The target is an ASCH domain-containing protein from Corynebacterium.

Target sequence: MPNLSIGEYAFPGPLRDQLVAAIVAGEKTSTSSLVAEYVDSPLPKIGDREIVVDSNNQHVCITCVTNVSVVQFANVPLSHALAEGEGFRTVADWAAEHRDFWQSREFQESLPQPISITDHTEVVCVSFVVSHIF

Starting minibinder: MFVEEFKLSYVKRIEVEDGVIILEIENIVPHKFKRSLYWIRRFARENGYELSSILSESKDSRGLVRARLRIVPSQ

Every structure and outcome here comes from computed predictions, and none has been measured.

Is L8Y an upgrade? The binder's L8 sits in a loop, resting against the target's F11 and P12. No, it is predicted to be a large downgrade. The binder can no longer be placed reliably on the target, so there are no new contacts to read. Tyrosine may be too bulky for this spot.

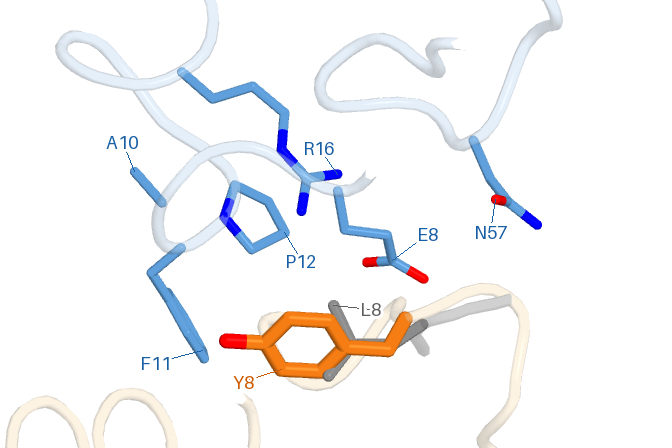
L8Y near the target's F11 and P12, with the old side chain in gray, the new one in orange and target residues in blue. In every panel, a dashed line is a polar contact in that particular model; the text follows the consensus of the predictions, so the two can differ.

What, is the effect of S9T with Y10L? In the same loop, S9 hydrogen-bonds to the target's E8 through both backbone and side chain, while Y10 leans on that glutamate. Negative, and strongly so in the prediction. No dependable bound arrangement emerges. Threonine's branch might distort the loop, or the tyrosine ring might be missed, but the two cannot be separated.

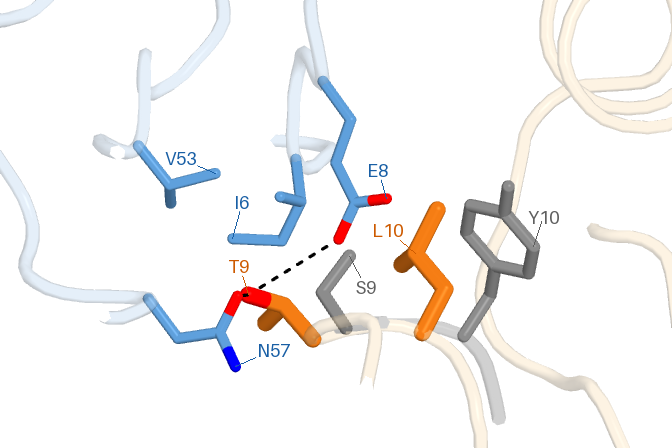
S9T and Y10L with the target's I6, E8, V53 and N57.

Would a colleague be right to think that L8R with H31F weakens binding? L8 touches the target's F11 and P12, while H31, in the binder's helix, meets the target's Y38 and S41 and makes a backbone hydrogen bond to the latter. Yes, predicted binding is much weaker. The complex is too uncertain to interpret, and either substitution could be responsible.

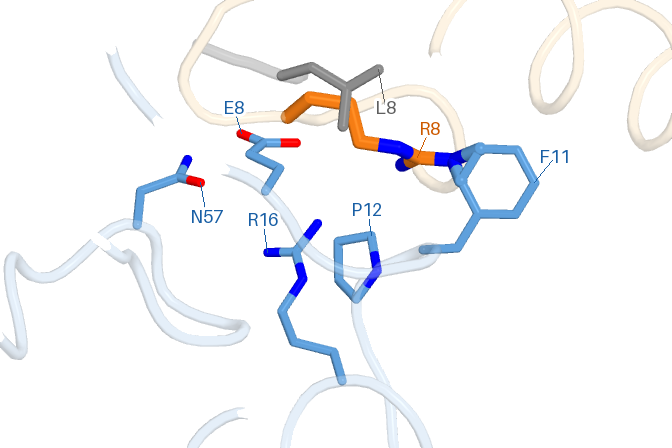
L8R with the target's E8, F11, P12 and R16.

Does binding rise after R35L? On the binder's helix, R35 forms a salt bridge with the target's E37 and lies against its F101. No, it is predicted to fall. Leucine only grazes F101, and the binder's E5 slips off the target's F11. Arginine probably suits this spot because it offers both a charge for the acid and a long stem for the ring.

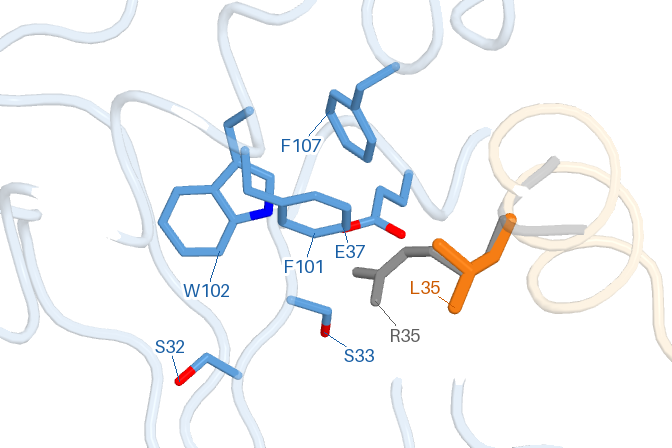
R35L with the target's E37, F101 and F107.

Is H31R an upgrade, given that the histidine lies against the target's Y38 and S41? No, it is a predicted downgrade. Arginine keeps the target's Y38 and reaches its E37, but without forming a salt bridge. The contact and backbone hydrogen bond with S41 disappear, which suggests that the compact ring fits better.

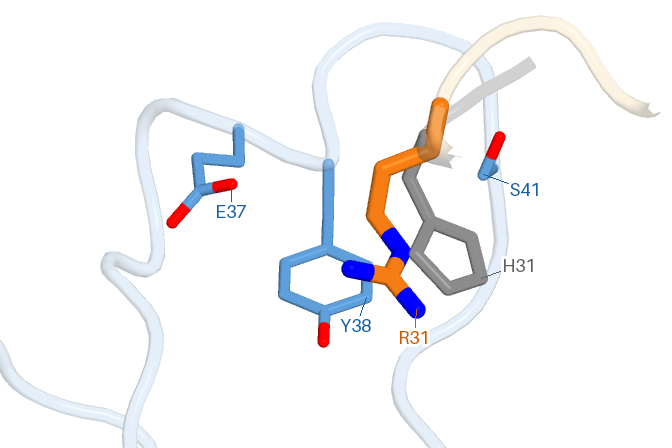
H31R with the target's E37, Y38 and S41.

What does L8F do to binding? This again replaces the leucine beside the target's F11 and P12. Negative, according to the prediction. Phenylalanine keeps both partners and adds the target's E8, yet the binder's E5 and F6 lose F11, and its K32 loses a hydrogen bond to the backbone of the target's I6. A larger residue here seems to gain contact at its neighbors' expense.

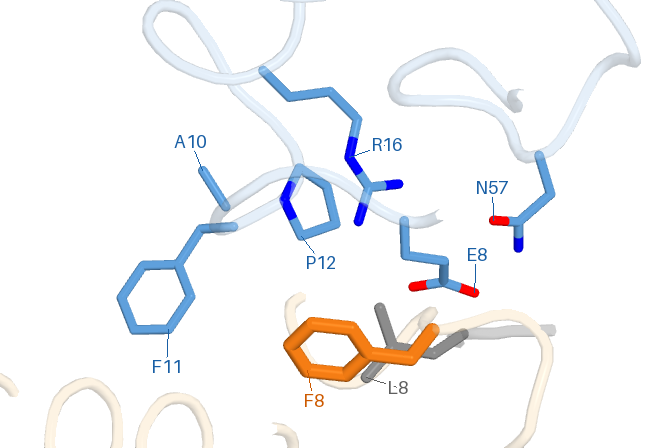
L8F with the target's E8, F11 and P12.

Suppose a colleague expects poorer binding from F43H, which replaces a helix residue lying against the target's F11. Is that so? No, predicted binding is stronger, and this becomes the working design. Histidine still meets F11, while the binder's E5 loses that contact and its K32 loses the bond to the target's I6. The contacts do not explain the gain, though a smaller, more polar ring may suit the site.

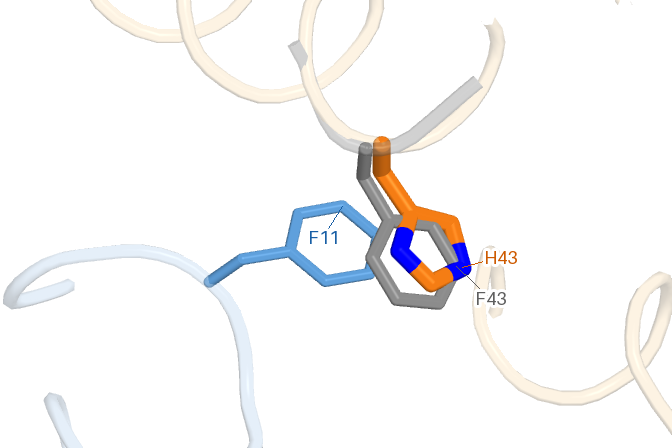
F43H with the target's F11.

Does binding rise with F2W, at a binder loop position that has no consistent target contact? No, it stays about flat in the prediction, and the substitution is not kept. Tryptophan finds no lasting partner either. Elsewhere, the binder's K34 loses touch with the target's P112 at no evident cost.

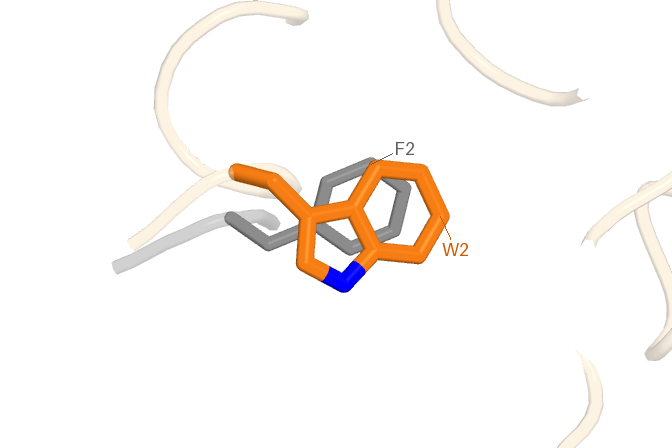
F2W, with no target residue close enough to draw.

Is K34R an upgrade? This helix lysine makes a salt bridge with the target's D40 and rests on its P112. Yes, it is a predicted upgrade, and it joins F43H in the working design. Oddly, the arginine only brushes the target's S110 in this model. Its broad charged tip offers more ways to hydrogen-bond, but the contacts seen here do not account for the improvement.

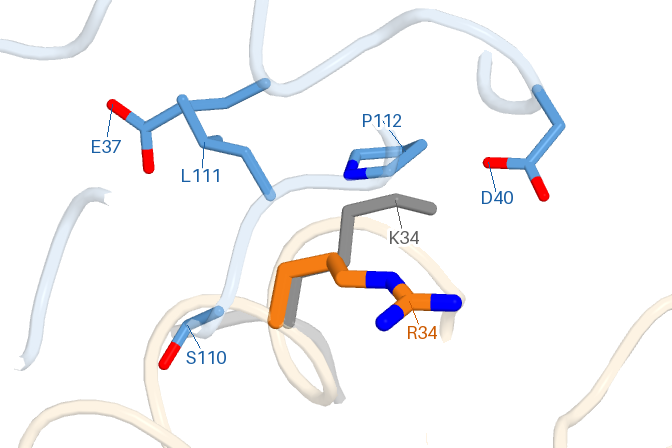
K34R with the target's E37, D40, S110 and P112.

What is the verdict on R35I with R45Q? In the working design, R35 meets the target's E37 and F101 and hydrogen-bonds to its S32 backbone. Farther along the helix, R45 forms salt bridges with the target's E106 and E109, while sitting against the like-charged R105. Negative, as computed. Isoleucine settles on the target's F107 instead, and glutamine only skims R105 and E106. The lost salt bridges probably outweigh any relief from repulsion.

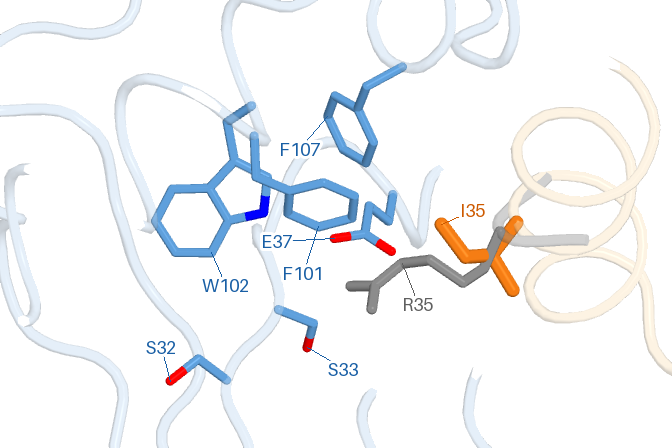
R35I with the target's S32, E37, F101 and F107.

Is it true, as a colleague might argue, that E5G lowers binding? This loop glutamate now makes only glancing contact with the target's F11. Yes, the prediction agrees. Glycine brushes the target's F11 and P12, and the binder's H31 and K32 even gain hydrogen bonds to the target's S41 and I6. Those changes do not explain the decline; extra loop flexibility is one possibility.

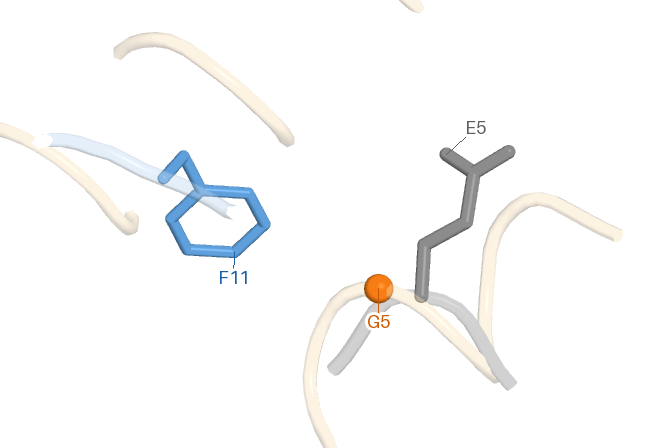
E5G with the target's F11.

Does R34A raise binding, when the arginine it replaces only grazes the target's S110? No, modelled binding falls. Alanine has the same faint contact, while the binder's R41 loses a hydrogen bond to the backbone of the target's E109. Arginine's length or charge seems to matter more than its sparse contacts suggest, perhaps because acidic target residues lie nearby.

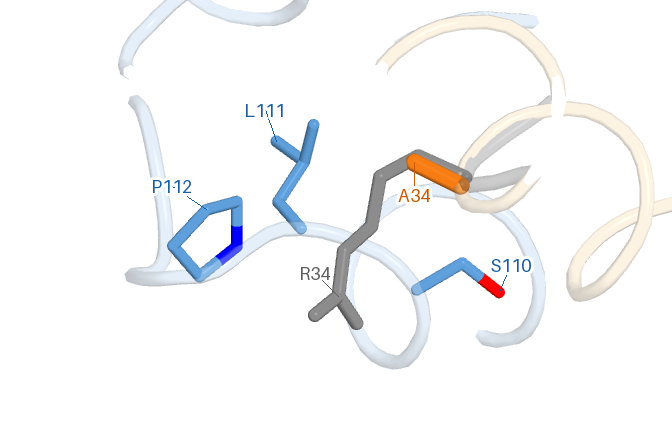
R34A with the target's S110, L111 and P112.

Is F6Y with L8G an upgrade? Both loop residues lie against the target's F11, and L8 also meets its P12. Yes, it is a predicted upgrade, and both enter the working design. Y6 keeps F11, while G8 just skims the target's E8 and N57. The binder's S9 and Y10 now nestle against the target's I6, with Y10 hydrogen-bonding to its backbone, although the binder's R41 loses its bond to the target's E109 backbone. Glycine may let the loop settle closer, consistent with the poor showing of bulky residues there, but neither substitution is tested alone.

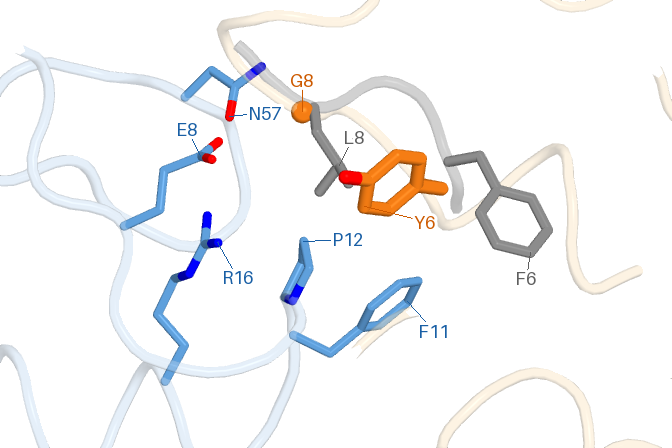
L8G and F6Y with the target's E8, F11, P12 and N57.

What, is the effect of L37H with I40H? On the binder's helix, L37 hardly reaches the target's S110, and I40 has no regular target partner. Negative, by a wide predicted margin. H37 now presses on S110, H40 grazes the target's F11, and the binder's E5 regains F11. Added contact does not explain such a drop. The original hydrophobic residues may help hold the binder's own fold together.

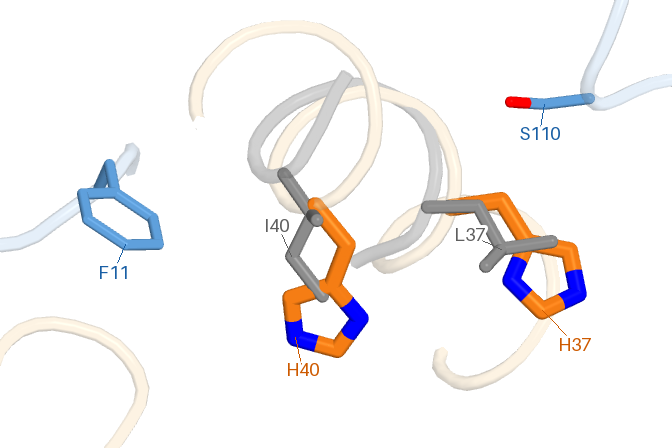
L37H and I40H with the target's F11 and S110.

Would a colleague be right to expect weaker binding from R34F with R35F? In the current model, R34 forms a salt bridge with the target's D40, hydrogen-bonds to its E37 backbone and lies along its S110, L111 and P112. R35 holds the target's E37 and F101. Yes, binding is predicted to be far weaker. The rings keep S110, P112 and F101, but both salt bridges vanish. The binder's loop also trades its hold on the target's I6 for other contacts. Hydrophobic contact alone seems a poor replacement for charge pairing.

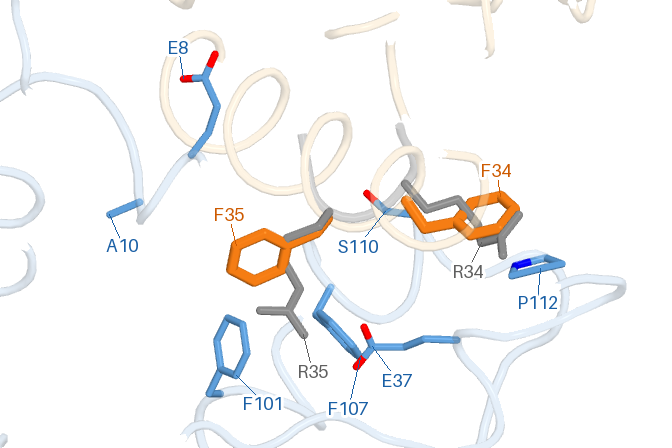
R34F and R35F with the target's E37, F101, S110 and P112.

Does binding rise after Y38F with H43L? The binder's Y38 sits among the target's F101, E106 and F107, with a backbone hydrogen bond to its S110, while H43 meets the target's F11. No, it falls sharply in the prediction. All those contacts survive, and the binder's R42 even gains a salt bridge to E106, so the cause is unclear. Each substitution removes polar atoms, and either loss could matter.

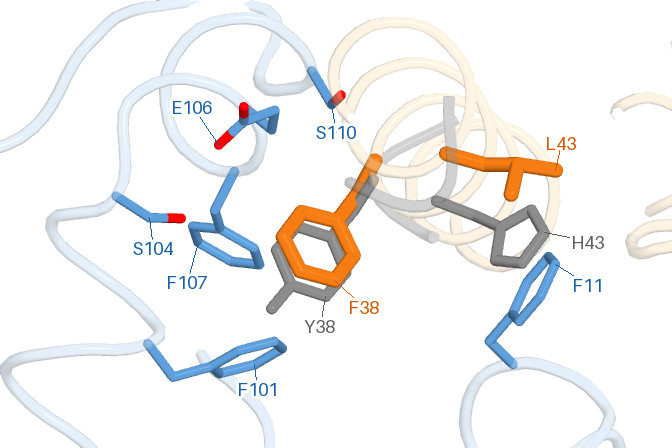
Y38F and H43L with the target's F11, F101, E106 and F107.

Is R35K with L37Y an upgrade? R35 engages the target's E37 and F101, while L37 lightly touches its S110. No, it is a large predicted downgrade, with no trustworthy placement of the binder. Lysine keeps the charge but may lack arginine's reach, and tyrosine may crowd the helix. Either could be the cause.

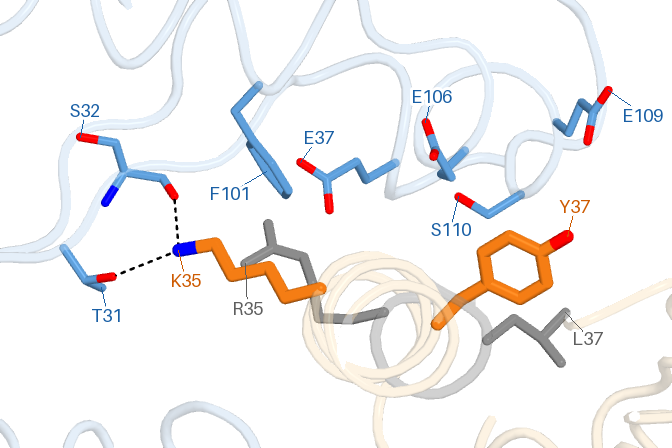
R35K and L37Y with the target's E37, F101 and S110.

Which word sums up P30N with R34S? Early in the helix, P30 rests on the target's D40, the acid that also pairs with R34. Negative, says the prediction. N30 and S34 hydrogen-bond to the target's backbone at V39 and S110 respectively, and S34 touches its L111. However, the salt bridge from position 34 is gone, and the binder's Y10 and H31 lose the target's I6 and S41. The new bonds apparently do not compensate.

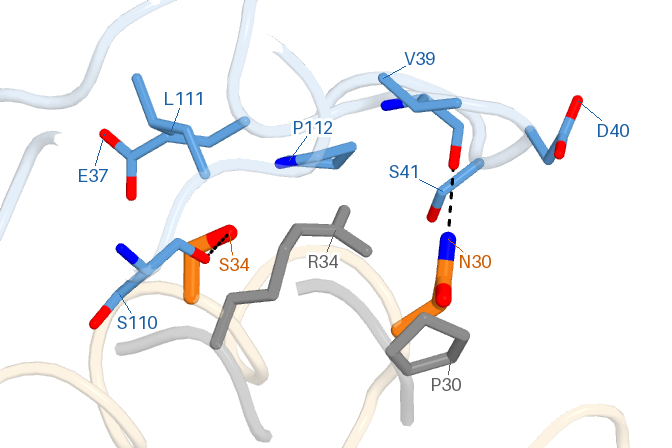
R34S and P30N with the target's V39, D40, S110 and L111.

Is a colleague right to suspect that F2W weakens the present working design, where F2 just brushes the target's F11? No, predicted binding is comparable, and F2 stays. Tryptophan makes no persistent contact, while the binder's E5 regains F11. As before, position 2 seems to contribute little.

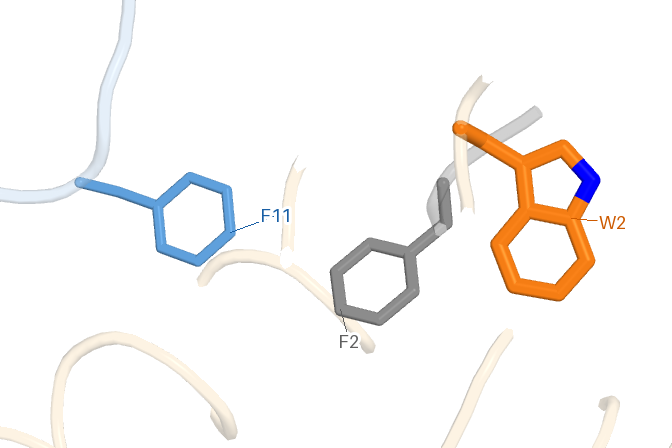
F2W with the target's F11.

The best design overall carries F6Y, L8G, K34R and F43H. It is predicted to bind far better than the starting design, and its interface is modelled with confidence.

Final sequence: MFVEEYKGSYVKRIEVEDGVIILEIENIVPHKFRRSLYWIRRHARENGYELSSILSESKDSRGLVRARLRIVPSQ

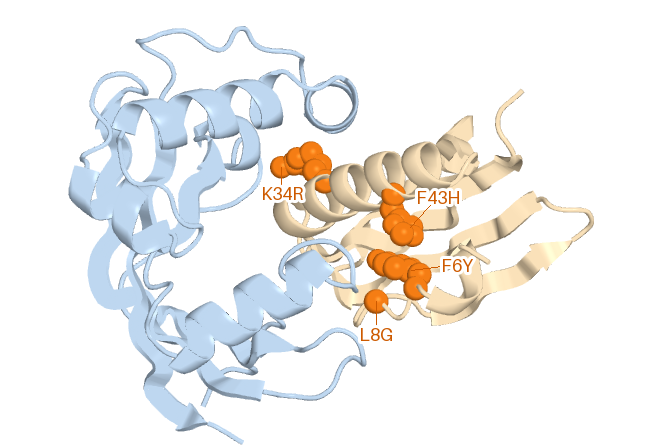
The final complex, with the target in pale blue, the binder in pale orange and side chains that differ from the start as orange spheres.

The predictions favor a binder helix that meets this target's acids with long, positive side chains. The binder's R34 pairs with the target's D40, R35 with its E37, R41 with its E109, and R45 with its E106 and E109. The evidence is clearest at binder position 34, where arginine beats lysine and alanine, and at 35, where every design without arginine fares worse.

Rings supply much of the remaining contact. The binder's Y38 lies against the target's F101 and F107, and its W39, never varied, covers the target's A10, F11 and L15. Histidine is favored at binder position 31, beside the target's Y38 and S41, and at 43, beside its F11. In the binder's loop, the preferred combination is tyrosine at 6 and glycine at 8, with S9 and Y10 retained against the target's I6 and E8.

The predictions argue against bulky residues at binder position 8, glycine at 5, and removing the charge at 34 or 35. Paired substitutions also advise caution in replacing the binder's hydrophobic L37 and I40, or stripping the polar groups from its Y38 and H43, even when the contacts appear to survive.